A tryptophan on a helix, with a proline beside it and arginines in a nearby loop, marks this site on an archaeal polysaccharide deacetylase family protein. The binder is a 65-residue minibinder. All structures and effects on binding are computational predictions, not measurements.

Target sequence: MDADRDVNIPIPGSVAAGSIDRGSGTGPRFSSSERGMRILADLLDGLGVRGTFFMEGRTAEVTDCSFLAGHCIGLHGYDHEDLTGAQTGVVPDVEAVLGRGFDAVSDAVSHPTCFRAPYMTAGPDILEVVRSLGISADSSVYTPVGGPTDPFEVDGMEEYPVPKMRDSAGKTIAAYLWPMHEGRRVPSDYVRMAEGLSHLVLATHTWHMVETREGGVMDEVWISENAERVRVVVEGILDQGFEPCVIGQ

Starting binder sequence: DDDDDDYDNIVTIHLEVEKDGKTKHPYFNFKMDYKDLSVSEILEKFVEFFEKLYPKYKVISVKIL

Following Asp8 to Gly and Phe28 to Lys in the starting binder, the complex shows greatly impaired predicted binding. Asp8 had bonded to target Arg166 and Thr172, while Phe28 lay against target Thr84, Thr121 and Gly123. Removing polar bonds and placing a charge on an uncharged patch could both hurt, but the variant cannot be placed reliably.

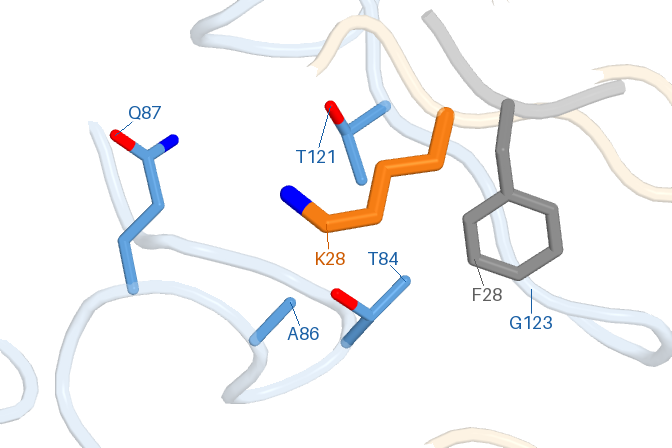
Phe28 to Lys near target Thr84, Thr121 and Gly123, with the old side chain gray, the new one orange and target residues blue. Each close-up shows one of several predicted models, with close polar atoms joined by dashes; the text goes by what most predictions agree on, which may be fewer bonds.

In this model, Asn29 to Ile with Phe50 to Tyr appears to leave the binder worse at binding. Asn29 had hydrogen-bonded to the target backbone at Met120 and Ser140, which an isoleucine side chain cannot do, and Phe50 had rested on target Pro124. The new pose is uncertain, and either mutation may be responsible.

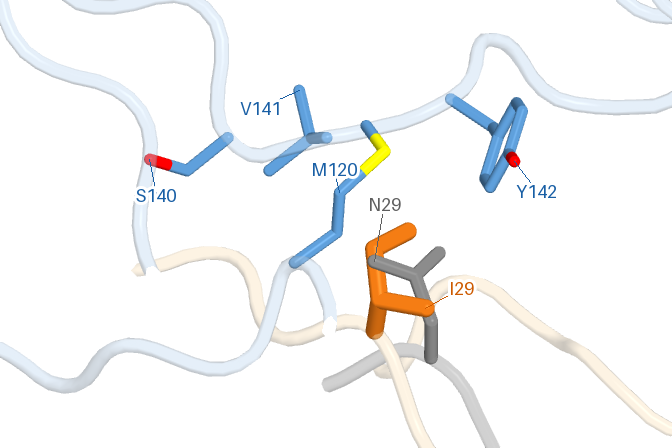
Asn29 to Ile beside target Met120, Ser140 and Tyr142.

With Thr23 to Ile and Ser38 to Thr, predicted engagement with the target likely remains steady. Thr23 only grazed target Asp155, and neither new side chain makes a lasting contact, which may explain the tolerance. The starting binder remains the running best.

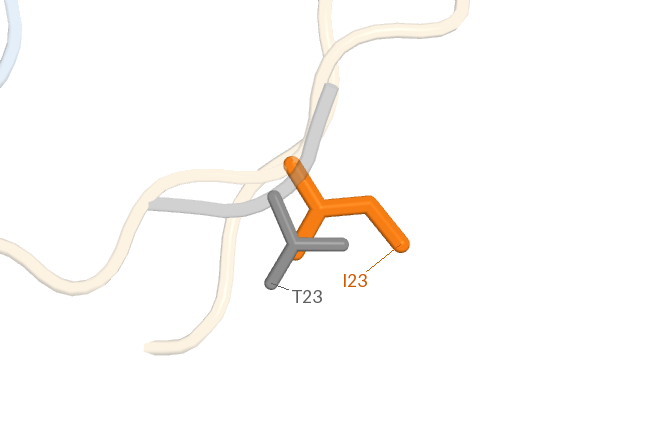
Thr23 to Ile, with no target residue close enough to draw.

Carrying Asn29 to Phe and Leu53 to Pro, the binder is predicted to bind far worse than the running best. No dependable pose emerges. Phenylalanine cannot replace the asparagine's hydrogen bonds, and proline may distort the binder helix where Leu53 met target Ala86.

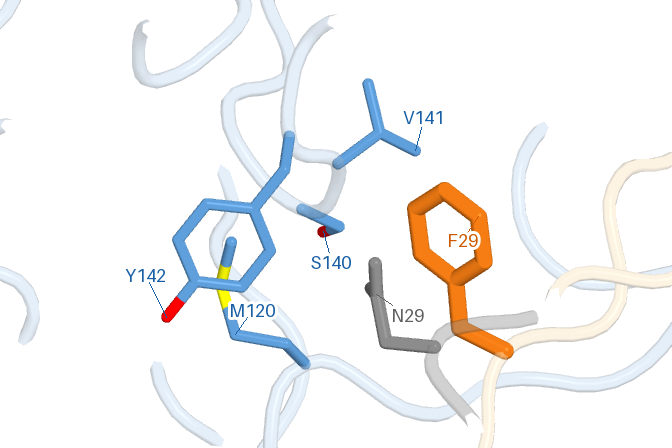
Asn29 to Phe beside target Met120, Ser140 and Tyr142.

With Lys19 to Arg and Asn29 to Glu in place, the modelled binder plausibly binds much worse. Its position on the target is unresolved. Lys19 only brushed target Asp125, and arginine keeps its charge, so suspicion falls on Glu29, whose carboxylate cannot donate hydrogen bonds to the target backbone.

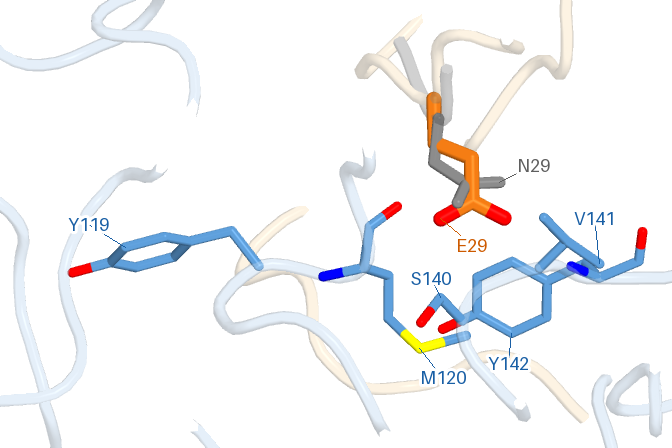
Asn29 to Glu, overlaid on the earlier pose, near target Met120, Ser140 and Tyr142.

Following Leu15 to Ala and Phe28 to Leu, the complex shows greatly improved predicted binding. Strand position 15 has no stable target contact before or after, and Leu28 keeps only target Gly123 of the phenylalanine's partners. The pose shifts: the backbone of binder Asp2 bonds to target Trp178, and binder Asp3 pairs with target Arg213, while some contacts elsewhere lapse. Smaller side chains may let the binder settle differently, though neither mutation can be credited alone. This design becomes the running best.

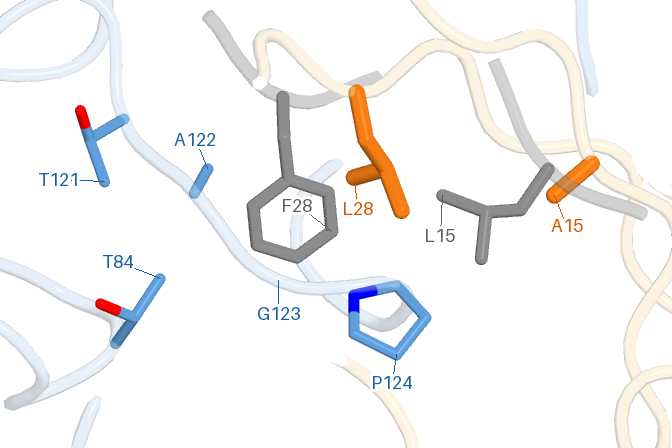
Phe28 to Leu and Leu15 to Ala, with target Thr84, Thr121, Gly123 and Pro124.

In this model, Asp3 to Gln with Ser38 to Thr appears to leave binding no better or worse. Gln3 gives up the salt bridge to target Arg213, suggesting that this pairing is dispensable, and position 38 still has no regular partner. Neither mutation is kept.

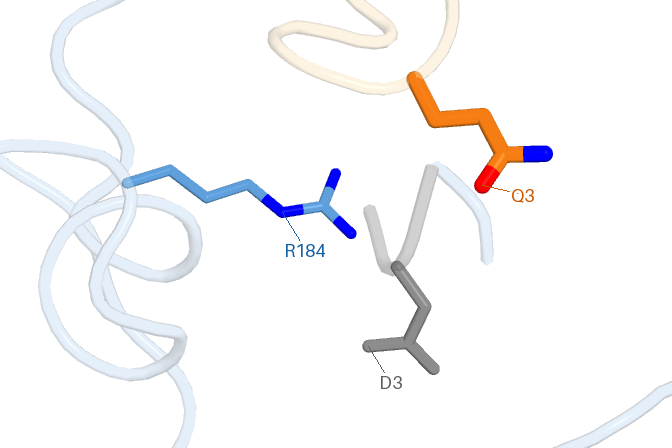
Asp3 to Gln near target Arg184, with the old binder overlaid on the new pose.

With Asp5 to Glu and Tyr7 to Trp, predicted engagement likely intensifies. In this binder loop, the longer Glu5 stays against target Trp178, reaches Pro179 and moves its salt bridge from Arg184 to Arg185. Trp7 retains the tyrosine's packing against target Tyr142, Lys164, Thr172, Ala174 and Trp178 and adds Ile173 and Tyr176. It trades a hydrogen bond to target Trp178 for one from its own backbone to target Lys164. The larger ring may fill this largely nonpolar surface better, but the two contributions are not separated. Both mutations join the running best.

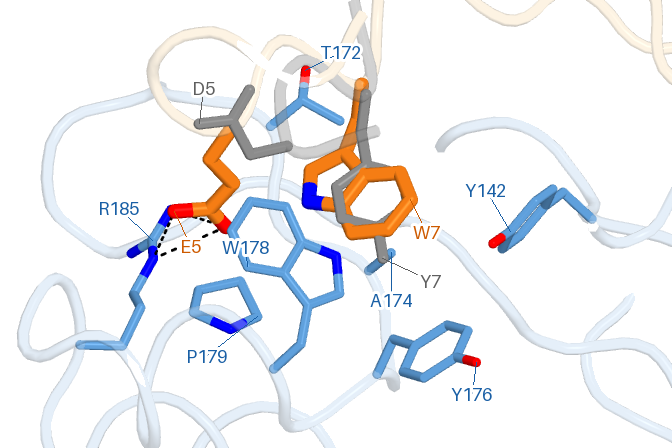
Tyr7 to Trp and Asp5 to Glu among target Tyr142, Tyr176, Trp178, Pro179 and Arg185.

Carrying Glu5 to Ser and Thr12 to Leu, the binder is impaired in predicted binding relative to the running best. Ser5 loses target Trp178, Pro179 and Arg185. On the first strand, Leu12 exchanges a hydrogen bond to the target's Tyr142 backbone for packing against its Val141 and Pro144, which apparently does not offset the losses.

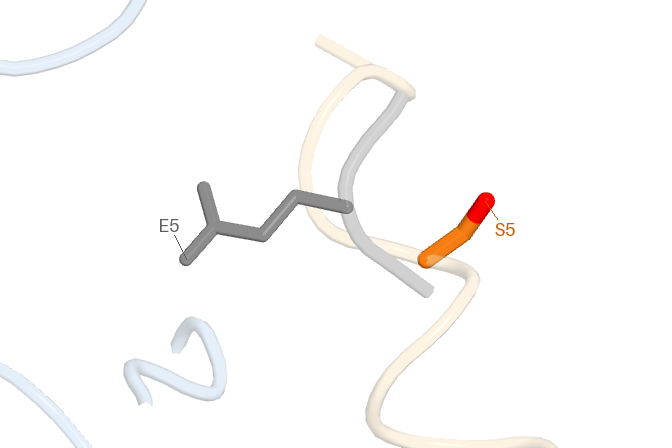
Glu5 to Ser, with the old binder overlaid on the new pose and no target residue near enough to draw.

With His25 to Tyr and Phe50 to Leu in place, the binder is expected to bind far worse. His25 had bonded to target Asp155 through both backbone and side chain, and Phe50 had covered target Pro124. Without a trustworthy pose, crowding in the loop cannot be distinguished from lost packing on the helix.

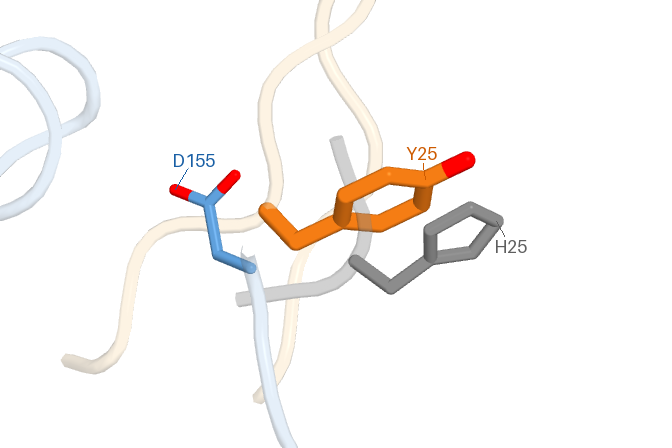
His25 to Tyr beside target Asp155.

Following Asp4 to Ser and His25 to Ser, the complex shows essentially unchanged predicted binding. Ser4 settles against target Lys171 and Thr172. Ser25 loses the side-chain bond to target Asp155 but keeps the backbone one, suggesting that the histidine ring is not essential. The running best stands.

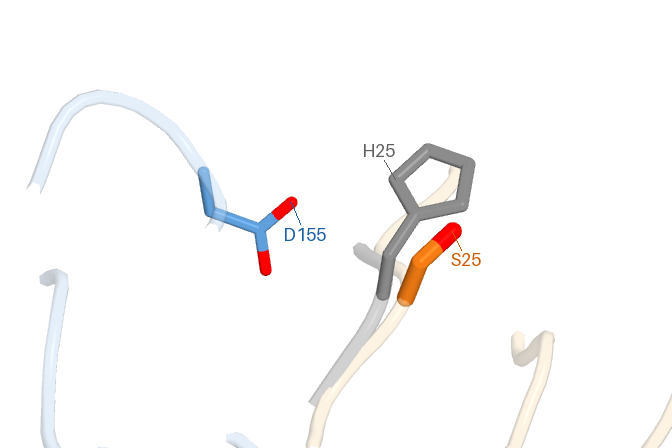
His25 to Ser beside target Asp155.

In this model, Glu5 to Trp with Asp8 to Ser appears to leave the binder much worse at binding. Trp5 touches only target Trp178, and Ser8 loses the hydrogen bond to target Thr172. Binder Trp7 also leaves that threonine, and binder His25 releases target Asp155, so the disturbance seems to spread beyond the mutated loop.

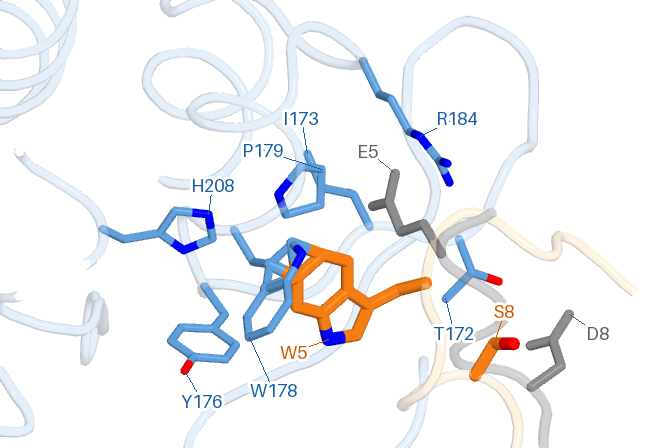
Glu5 to Trp and Asp8 to Ser, with target Thr172, Trp178, Pro179 and Arg184.

With Asp2 to Leu and Leu53 to Tyr, computed engagement likely holds steady. Asp2 was only marginally in contact, and Tyr53 rests on target Ala86 as the leucine did, so this helix position seems to accept either bulky side chain. Neither mutation is carried forward.

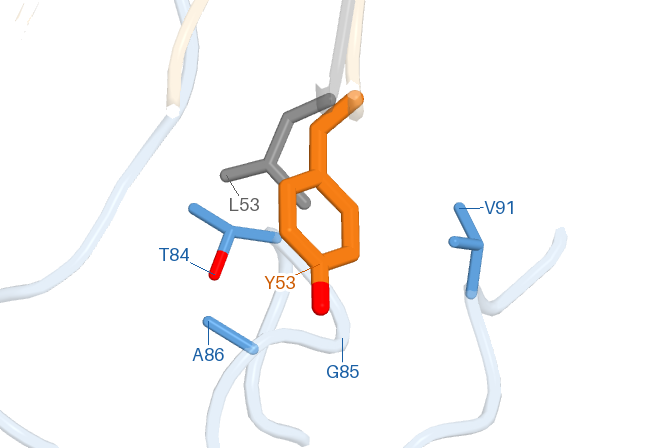
Leu53 to Tyr near target Thr84, Gly85, Ala86 and Val91.

Carrying Trp7 to Asp and Lys24 to Tyr, the binder is severely impaired in predicted binding. Asp7 makes hydrogen bonds but none of the tryptophan's packing. On the second strand, Tyr24 still contacts target Glu128 but forfeits the salt bridges to it and to Asp125. The pose shifts, and binder Glu5 loses its hold on target Trp178, Pro179 and Arg185. Lost nonpolar contact and lost charge pairing may both contribute.

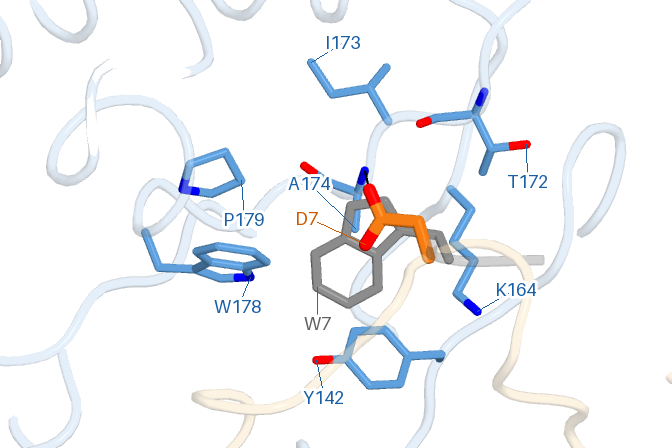
Trp7 to Asp among target Tyr142, Lys164, Ala174 and Trp178.

With Glu5 to Phe and Phe49 to Tyr in place, the modelled binder plausibly binds about the same, and neither mutation is kept. Tyr49 preserves the contact with target Ala86. Phe5 touches only target Trp178, as Trp5 did, so the salt bridge to target Arg185 appears replaceable. The earlier loss with Trp5 may therefore owe more to its bulk or to the accompanying Asp8 to Ser.

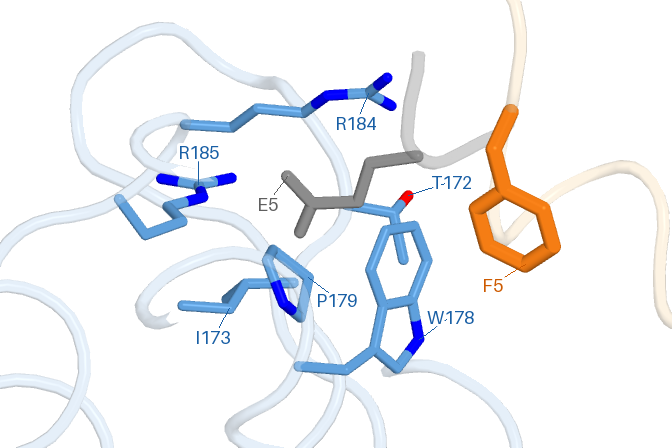
Glu5 to Phe near target Trp178, Pro179, Arg184 and Arg185.

The best design overall combines Asp5 to Glu, Tyr7 to Trp, Leu15 to Ala and Phe28 to Leu. It has a confidently modelled interface and is predicted to bind far better than the start.

Final binder sequence: DDDDEDWDNIVTIHAEVEKDGKTKHPYLNFKMDYKDLSVSEILEKFVEFFEKLYPKYKVISVKIL

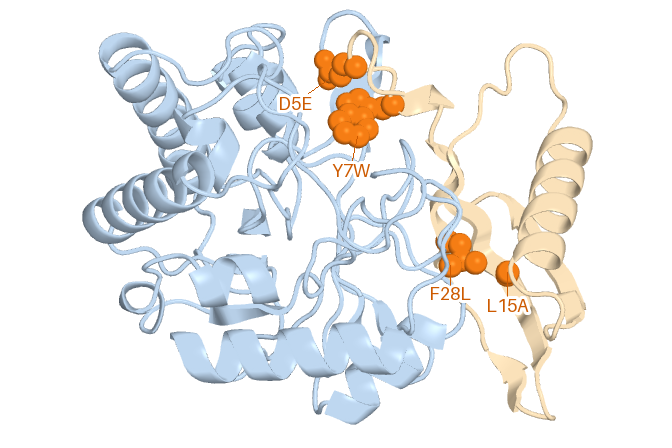
The final complex, with the target pale blue, the binder pale orange and side chains that differ from the start as orange spheres.

The predictions favor a large aromatic residue at binder position 7, spanning target Tyr142, Ala174 and Trp178, and a side chain at position 5 that reaches the same tryptophan, such as glutamate or phenylalanine. They favor leucine at 28 together with alanine at 15. Binder Asn29, Asp8 and Thr12 supply hydrogen bonds, the backbone at 25 holds target Asp155, and binder Lys24 complements target Asp125 and Glu128. Bulky helix residues at 49, 50 and 53 cover target Ala86 and Pro124.

Because mutations come in pairs, the changes to avoid are inferences. The designs predicted to bind worse include those with aspartate at 7, lysine at 28, tyrosine at 24 or 25, serine or tryptophan at 5, or proline in the helix, and those that replace binder Asp8, Thr12, Asn29 or Phe50.